# Exploring a nanobody interface with a DUF1573 protein

The target was a DUF1573 domain-containing protein from Deinococcus: MTLPRLARLLPLLLGAALAAGPPTAQVDLHPTFAGAMLVGRVTAGTTNELTGVWSPQGRARLLKCQPRCTTVQTVPFSGVLQLGPETPYRVVVSGEFRPGQRLKLALRFTNMQVLNVGVVVHSP

The starting nanobody, numbered sequentially like the target, was: EVQLLESGGGEVQPGGSLRLSCAASGFTFSNYIMSWYRQAPGKQREWVSVIFEDGNTWYAESVKGRFTISRDNAKNTLYLQMSSLRAEDTAVYYCARHTFGSPSGNDPSWGQGTLVTVKP

Predicted starting complex, target first:
Amino acid sequence: MTLPRLARLLPLLLGAALAAGPPTAQVDLHPTFAGAMLVGRVTAGTTNELTGVWSPQGRARLLKCQPRCTTVQTVPFSGVLQLGPETPYRVVVSGEFRPGQRLKLALRFTNMQVLNVGVVVHSP
Amino acid sequence: EVQLLESGGGEVQPGGSLRLSCAASGFTFSNYIMSWYRQAPGKQREWVSVIFEDGNTWYAESVKGRFTISRDNAKNTLYLQMSSLRAEDTAVYYCARHTFGSPSGNDPSWGQGTLVTVKP
């Protein structure tokens, strides 16, 4: 008696829509020459778009890099968005950021969803 | 053309209160993040508070518990209620309209500012 493949319903239909709550993020700011960059991951249960970032300090931009970076209006993703120095999409914030500094950022997604994220500026 | 006009500044004693207003025109006010910044003499402009489209508010640590940001979308007006004012709150206060980190043209629009002086 092999498994009836009850598990086969799990891979594609495992409540992805039902488990698709609001987006979450595990990110920090890493200093760069001209500011800081978000590093980590943003998770949504379904296809989504990061449509903006707001910072109380500096100005945020969404970038697409191939390998030269250009400013874009949205970052499309499905499930998980990886952000970092070698990812095709990046989020940068201009200004001066001190290692250990704490601040909150707001990330906006499709349908005007906003995620408030506490971040710490990474110490190299 | 976006227009932001601050008012309500003036001189006040330490521990006093002021309410700042920012009248907005030239855009759909309810669709934008609005914020207050301030600039003390000889210092860089610093963020004070923000109110989002959905009404959520955030505050700089230096003003948390003393200042309250609010908006009246029917009157296209942003407010900052300041209480327990201190000498270090002396600054020109600016209203700002933001867009969420969008490309080109994502600079905030600024008002002219209103002076708050807290006399020692």

All structures and binding outcomes described here came from computation, and none was measured.

## CDR2 and CDR3 around target Trp54 and Arg108

The first step combined E53D, F100L and N106F. Binder Glu53 had formed a salt bridge with target Arg108, Phe100 had rested on target Gly52, Val53, Trp54, Ala106, Arg108 and Val114, and Asn106 had grazed target Ala60. Predicted affinity was much lower, so the starting design remained the baseline. The variant could not be placed reliably on the target. A shorter acid and the loss of a central aromatic ring were plausible causes, but the substitutions' effects could not be separated.

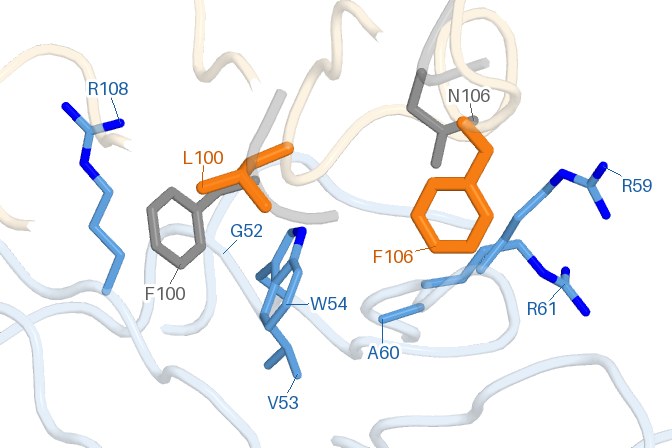
F100L and N106F near target Trp54, Ala60 and Arg108, with old side chains in gray, new ones in orange and target residues in blue. Dashes in these pictures mark polar contacts in a single prediction; a bond that most other predictions lack is treated as absent in the text.

Next, E53I alone replaced the salt-bridge partner of target Arg108. The variant underperformed in silico and was set aside. Binder Ile53 only brushed target Met112, while binder Trp47 and Asp107 lost their packing against target Trp54 and Arg59, respectively. A hydrophobic side chain probably offered too little to replace the charge pair.

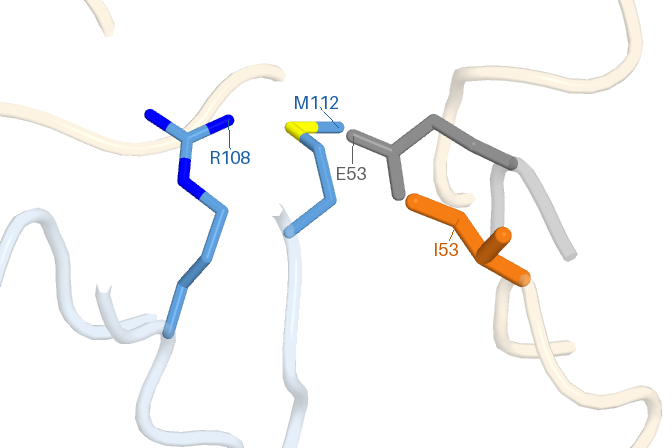
E53I beside target Arg108 and Met112.

F100W enlarged the ring lying on the target patch formed by Gly52, Val53, Trp54, Ala106, Arg108 and Val114. Predicted affinity increased greatly, and this design became the baseline. Binder Trp100 touched the same residues as the phenylalanine had. Its broader indole probably covered them more fully, suggesting that a side chain can improve its fit without finding new partners.

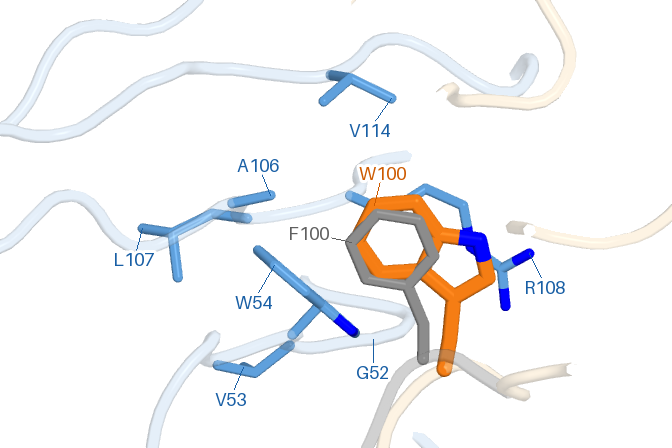
F100W against target Gly52, Val53, Trp54, Ala106, Arg108 and Val114.

V50L, W100M and P103D followed together. Binder Val50 had touched target Trp54, Trp100 had covered the patch around it, and Pro103 had leaned on target Gln73. The combination was expected to reduce affinity sharply and was dropped. The nanobody shifted: Leu50 still met target Trp54, Met100 lost target Gly52 and Val114, and Asp103 paired with target Arg59. New hydrogen bonds appeared, but binder Ile33 and Trp47 left target Trp54, and binder Tyr37 lost its bond to the backbone of target Pro56. The added polar contacts apparently could not repay the disturbed packing.

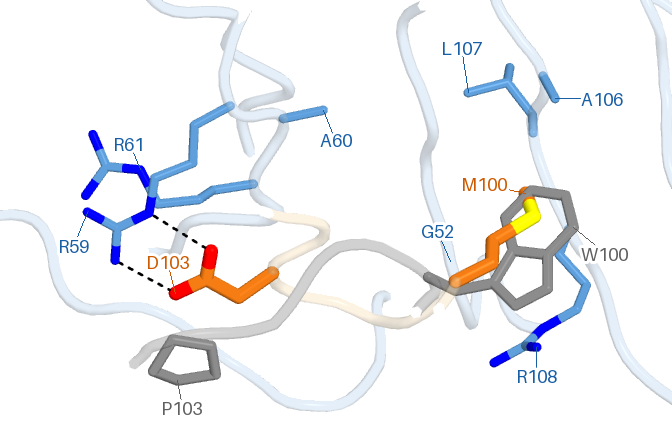
W100M and P103D with target Arg59, Arg61, Ala106 and Arg108.

Another step joined W58I, W100Y and D107Q. Binder Trp58 had spanned target Trp54, Lys104, Leu105, Ala106 and Asn116, Trp100 had filled the adjoining patch, and Asp107 had made a salt bridge with target Arg59. Predicted affinity decreased steeply, leaving the baseline in place. Ile58 reached only target Lys104, Tyr100 kept just target Gly52, Trp54 and Arg108, and Gln107 scarcely met target Arg59. Both the smaller packing surface and the missing charge may have contributed.

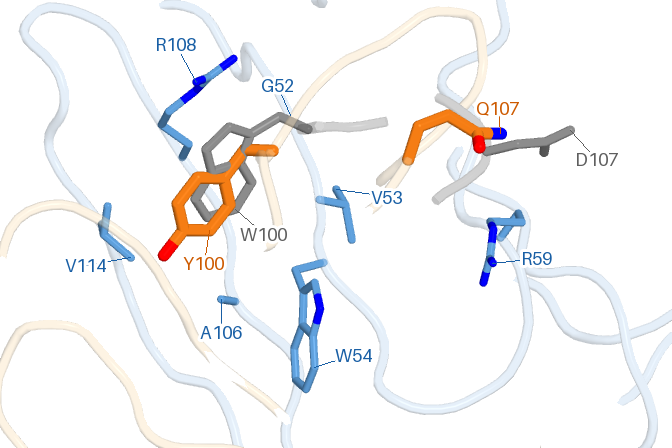
W100Y and D107Q near target Gly52, Trp54, Arg59 and Arg108.

## CDR3 along the target's strands

S102P changed a binder serine that had only skimmed target Ala60, Thr71 and Gln73. Predicted affinity was essentially unchanged, and the baseline stayed. Pro102 settled against target Leu62 and Gln73, but the extra contact brought no evident benefit.

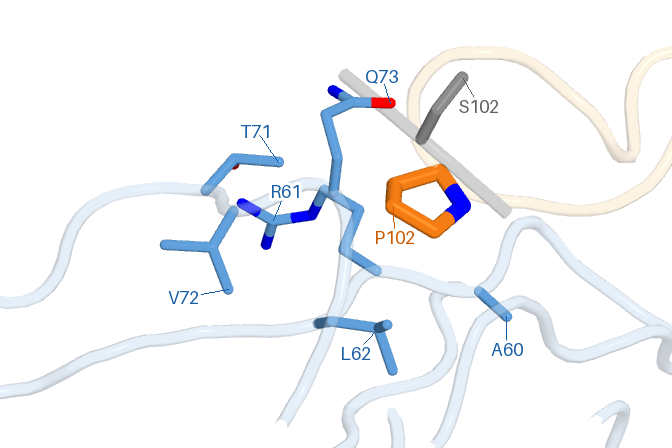
S102P among target Ala60, Leu62, Thr71 and Gln73.

S102P was then combined with N56S and G101S. Binder Asn56 had lacked a steady partner, Gly101 had shared a backbone hydrogen bond with target Val53, and Ser102 had made its glancing contacts. This variant outperformed the baseline in silico, and all three substitutions were carried forward. Ser101 kept the backbone bond, packed against target Ala60 and hydrogen-bonded to that residue's backbone. Pro102 again met target Leu62 and Gln73, while Ser56 found no lasting contact. Since the proline alone had made little difference, Ser101 was a plausible contributor, although no variant isolated it.

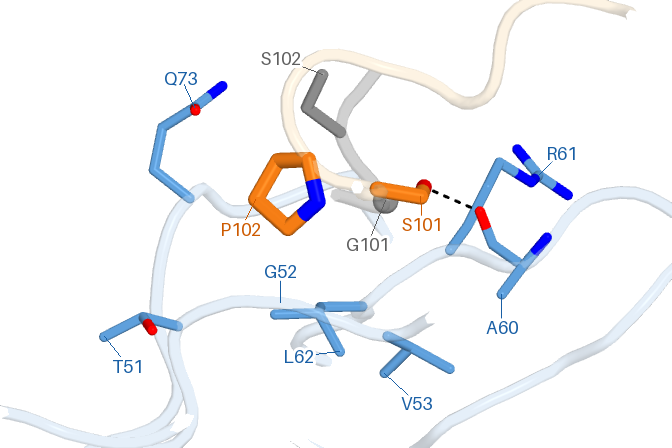
G101S and S102P alongside target Val53, Ala60, Leu62 and Gln73.

On this baseline, W100F restored phenylalanine where the indole had covered the patch around target Trp54 and Arg108. Predicted affinity was far lower, so tryptophan was retained. Binder Phe100 missed target Val114, the nanobody moved, and its Ser101 lost the hydrogen bonds to target Val53 and Ala60. Binder Phe52 and Ser56 took over from Trp58 in contacting target Asn116. The larger ring thus seemed to help seat the neighboring loop as well as fill its own site.

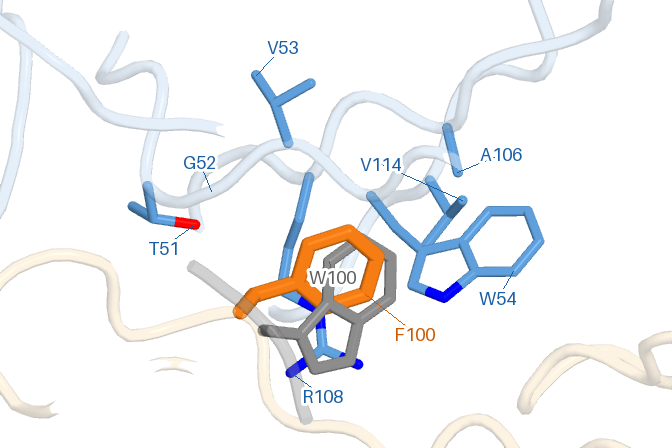
W100F over target Val53, Trp54, Ala106, Arg108 and Val114.

## CDR2 and its neighbors near target Val114 and Lys104

F52L replaced a binder ring that had lain against target Trp54 and Ala106. The substitution was expected to enhance affinity and entered the baseline. Leu52 packed against target Val114 instead. A branched aliphatic side chain may have fitted this hydrophobic spot more comfortably, though the contacts alone did not explain the gain.

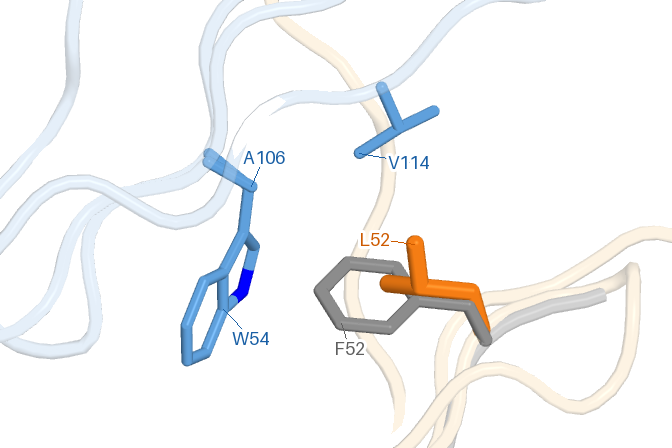
F52L with target Trp54, Ala106 and Val114.

L52R then put a positive charge where leucine had touched target Val114. The variant underperformed severely in silico, and leucine stayed. No dependable bound arrangement emerged. Arginine was probably ill suited to a nonpolar contact, particularly with target Arg108 nearby.

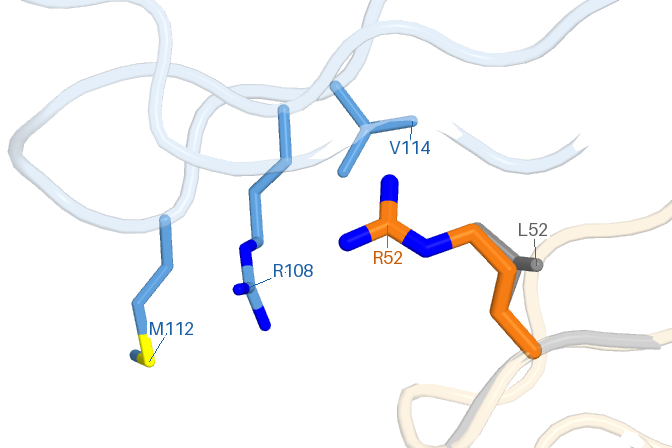
L52R, laid onto the earlier design's pose, near target Arg108, Met112 and Val114.

The next step introduced I33Q, Y59W and P103T. Binder Ile33, in CDR1, had packed against target Trp54, the backbone of Tyr59 had hydrogen-bonded to target Lys104, and Pro103 had grazed target Gln73. Predicted affinity decreased greatly, and the set was discarded. Its placement was too uncertain to reveal new contacts. Glutamine may have weakened the hydrophobic surroundings of target Trp54, but extra bulk at binder position 59 or a looser CDR3 could also have mattered.

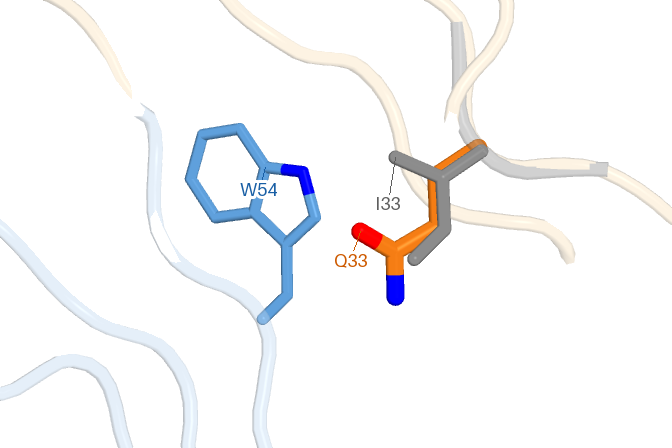
I33Q beside target Trp54, with the variant superimposed on the earlier design's pose.

Y59R by itself altered the binder residue whose backbone bonded to target Lys104. It performed about as well as the baseline in silico and was not adopted. The hydrogen bond survived, although binder Tyr37 stopped packing against target Pro56 and binder Lys64 no longer sat near the like charge of target Lys104. A contact made through the main chain probably depended little on this side-chain swap.

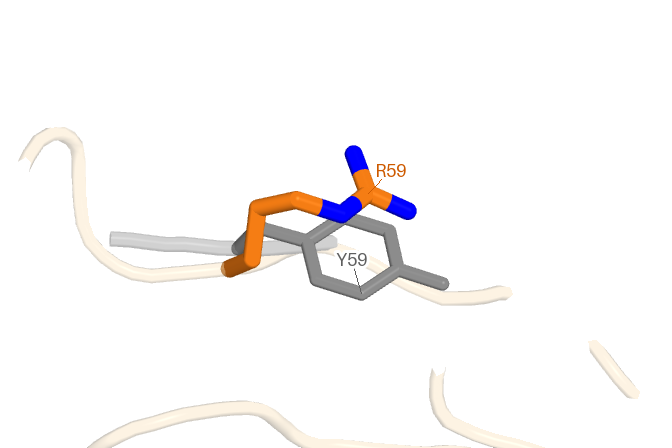
Y59R on the binder, with no target residue close enough to be drawn.

## The loops facing target Trp54, Arg59 and Ala60

L52D, Y59E and S101F were applied together. Binder Leu52 had touched target Val114, Tyr59 had bonded to target Lys104, and Ser101 had bonded to target Val53 and Ala60. Much lower predicted affinity left the baseline as it was. Without a credible model of the complex, the cause remained open. Aspartate placed a charge at a hydrophobic contact, while phenylalanine removed the serine hydroxyl and may have crowded the target's backbone.

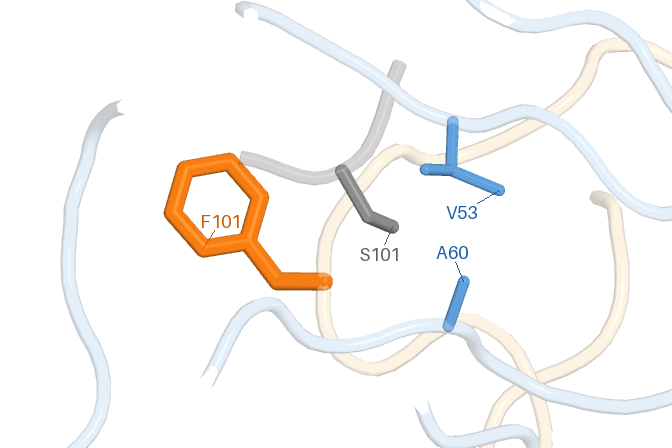
S101F near target Val53 and Ala60, shown on the earlier design's pose.

H98K, W100Q and D107F all fell within CDR3. Binder His98 had both packed against and hydrogen-bonded to target Trp54, Trp100 had covered the patch beside it, and Asp107 had paired with target Arg59. These substitutions were expected to reduce affinity greatly and were not kept. The variant had no well-defined position on the target. Removing aromatic packing and a salt bridge at once probably left the loop with little to hold it.

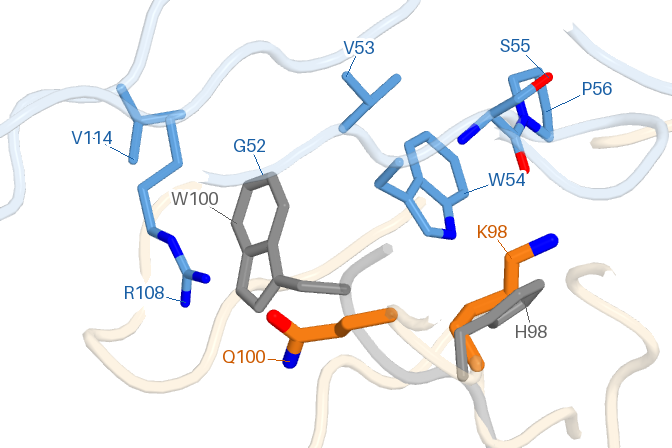
H98K and W100Q, overlaid on the earlier design's pose, near target Trp54, Pro56 and Arg108.

T99N, S101D and G105L came next. Binder Thr99 had lightly touched target Trp54, Ser101 had bonded to target Val53 and Ala60, and the backbone of Gly105 had bonded to target Arg59. The design underperformed by a wide margin in silico and was dropped. Its contacts could not be assigned with confidence. Aspartate may have sat poorly against the target's backbone, or leucine may have blocked a loop shape that glycine allowed.

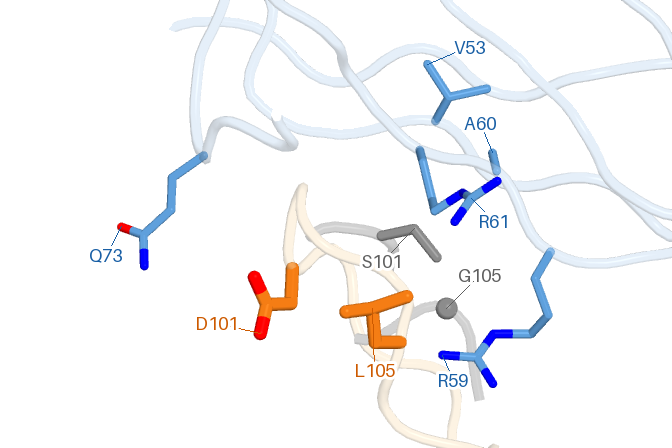
S101D and G105L with target Val53, Arg59 and Ala60.

## The CDR2 rim and the central patch

D54S changed a binder aspartate with no persistent target contact. Predicted affinity stayed about level, and the baseline was retained. Ser54 found no partner either, consistent with a position that contributed little to the interface.

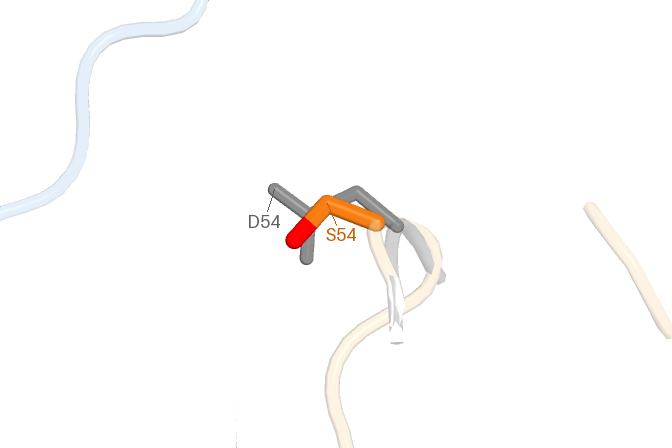
D54S on the binder, with no target residue near enough to show.

Y59I, W100M and D107T were then combined. Binder Tyr59 had bonded through its backbone to target Lys104, Trp100 had lain across the patch around target Trp54, and Asp107 had formed the salt bridge with target Arg59. Predicted affinity decreased sharply, so none was carried forward. No trustworthy arrangement was found. Loss of the indole and of the charge pair was a likely explanation, though their shares were unknown.

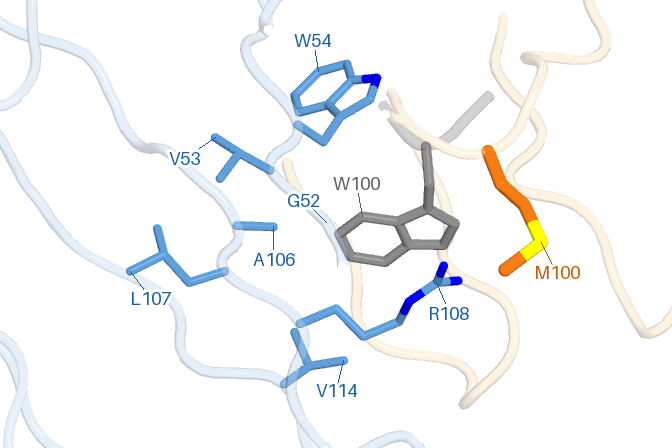
W100M amid target Gly52, Val53, Trp54, Ala106, Arg108 and Val114.

## The whole interface

The best design carried F52L, N56S, F100W, G101S and S102P. Its interface was modelled with confidence, and its predicted affinity was much higher than that of the starting nanobody.

Its sequence was: EVQLLESGGGEVQPGGSLRLSCAASGFTFSNYIMSWYRQAPGKQREWVSVILEDGSTWYAESVKGRFTISRDNAKNTLYLQMSSLRAEDTAVYYCARHTWSPPSGNDPSWGQGTLVTVKP

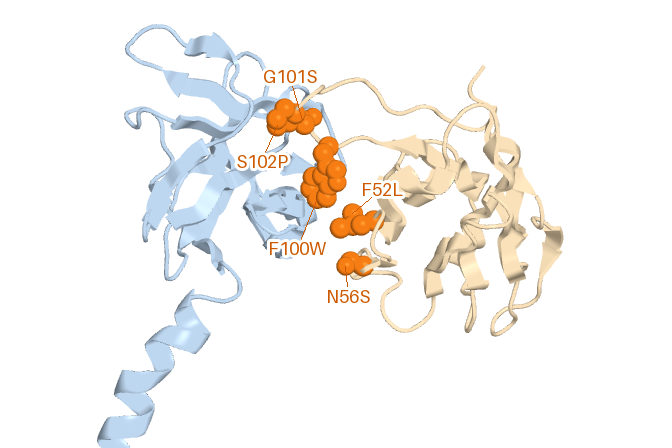
The final complex, with the target in pale blue, the binder in pale orange and side chains that differ from the start as orange spheres.

The predictions favored broad hydrophobic coverage of target Trp54 and the adjoining strands. Tryptophan at binder position 100 had the clearest support, outperforming phenylalanine in both directions of the swap. Binder Ile33, Trp47, Val50, Trp58 and His98 also surrounded target Trp54, although none was changed alone. At binder position 52, facing target Val114, leucine was preferred to phenylalanine.

Around this core, the predictions favored glutamate over isoleucine at binder position 53, although its initial salt bridge was not among the final contacts. Evidence from combined substitutions supported a small, hydrogen-bonding Ser101 next to Pro102 in the binder, along with Gly105 and an acidic Asp107 facing target Arg59. Binder positions 54 and 59 tolerated serine and arginine, respectively, without gain. The changes to avoid, as far as the predictions showed, were a smaller side chain at binder position 100, a charge at 52, and combinations that put bulk or charge at 101 or removed the acid at 107.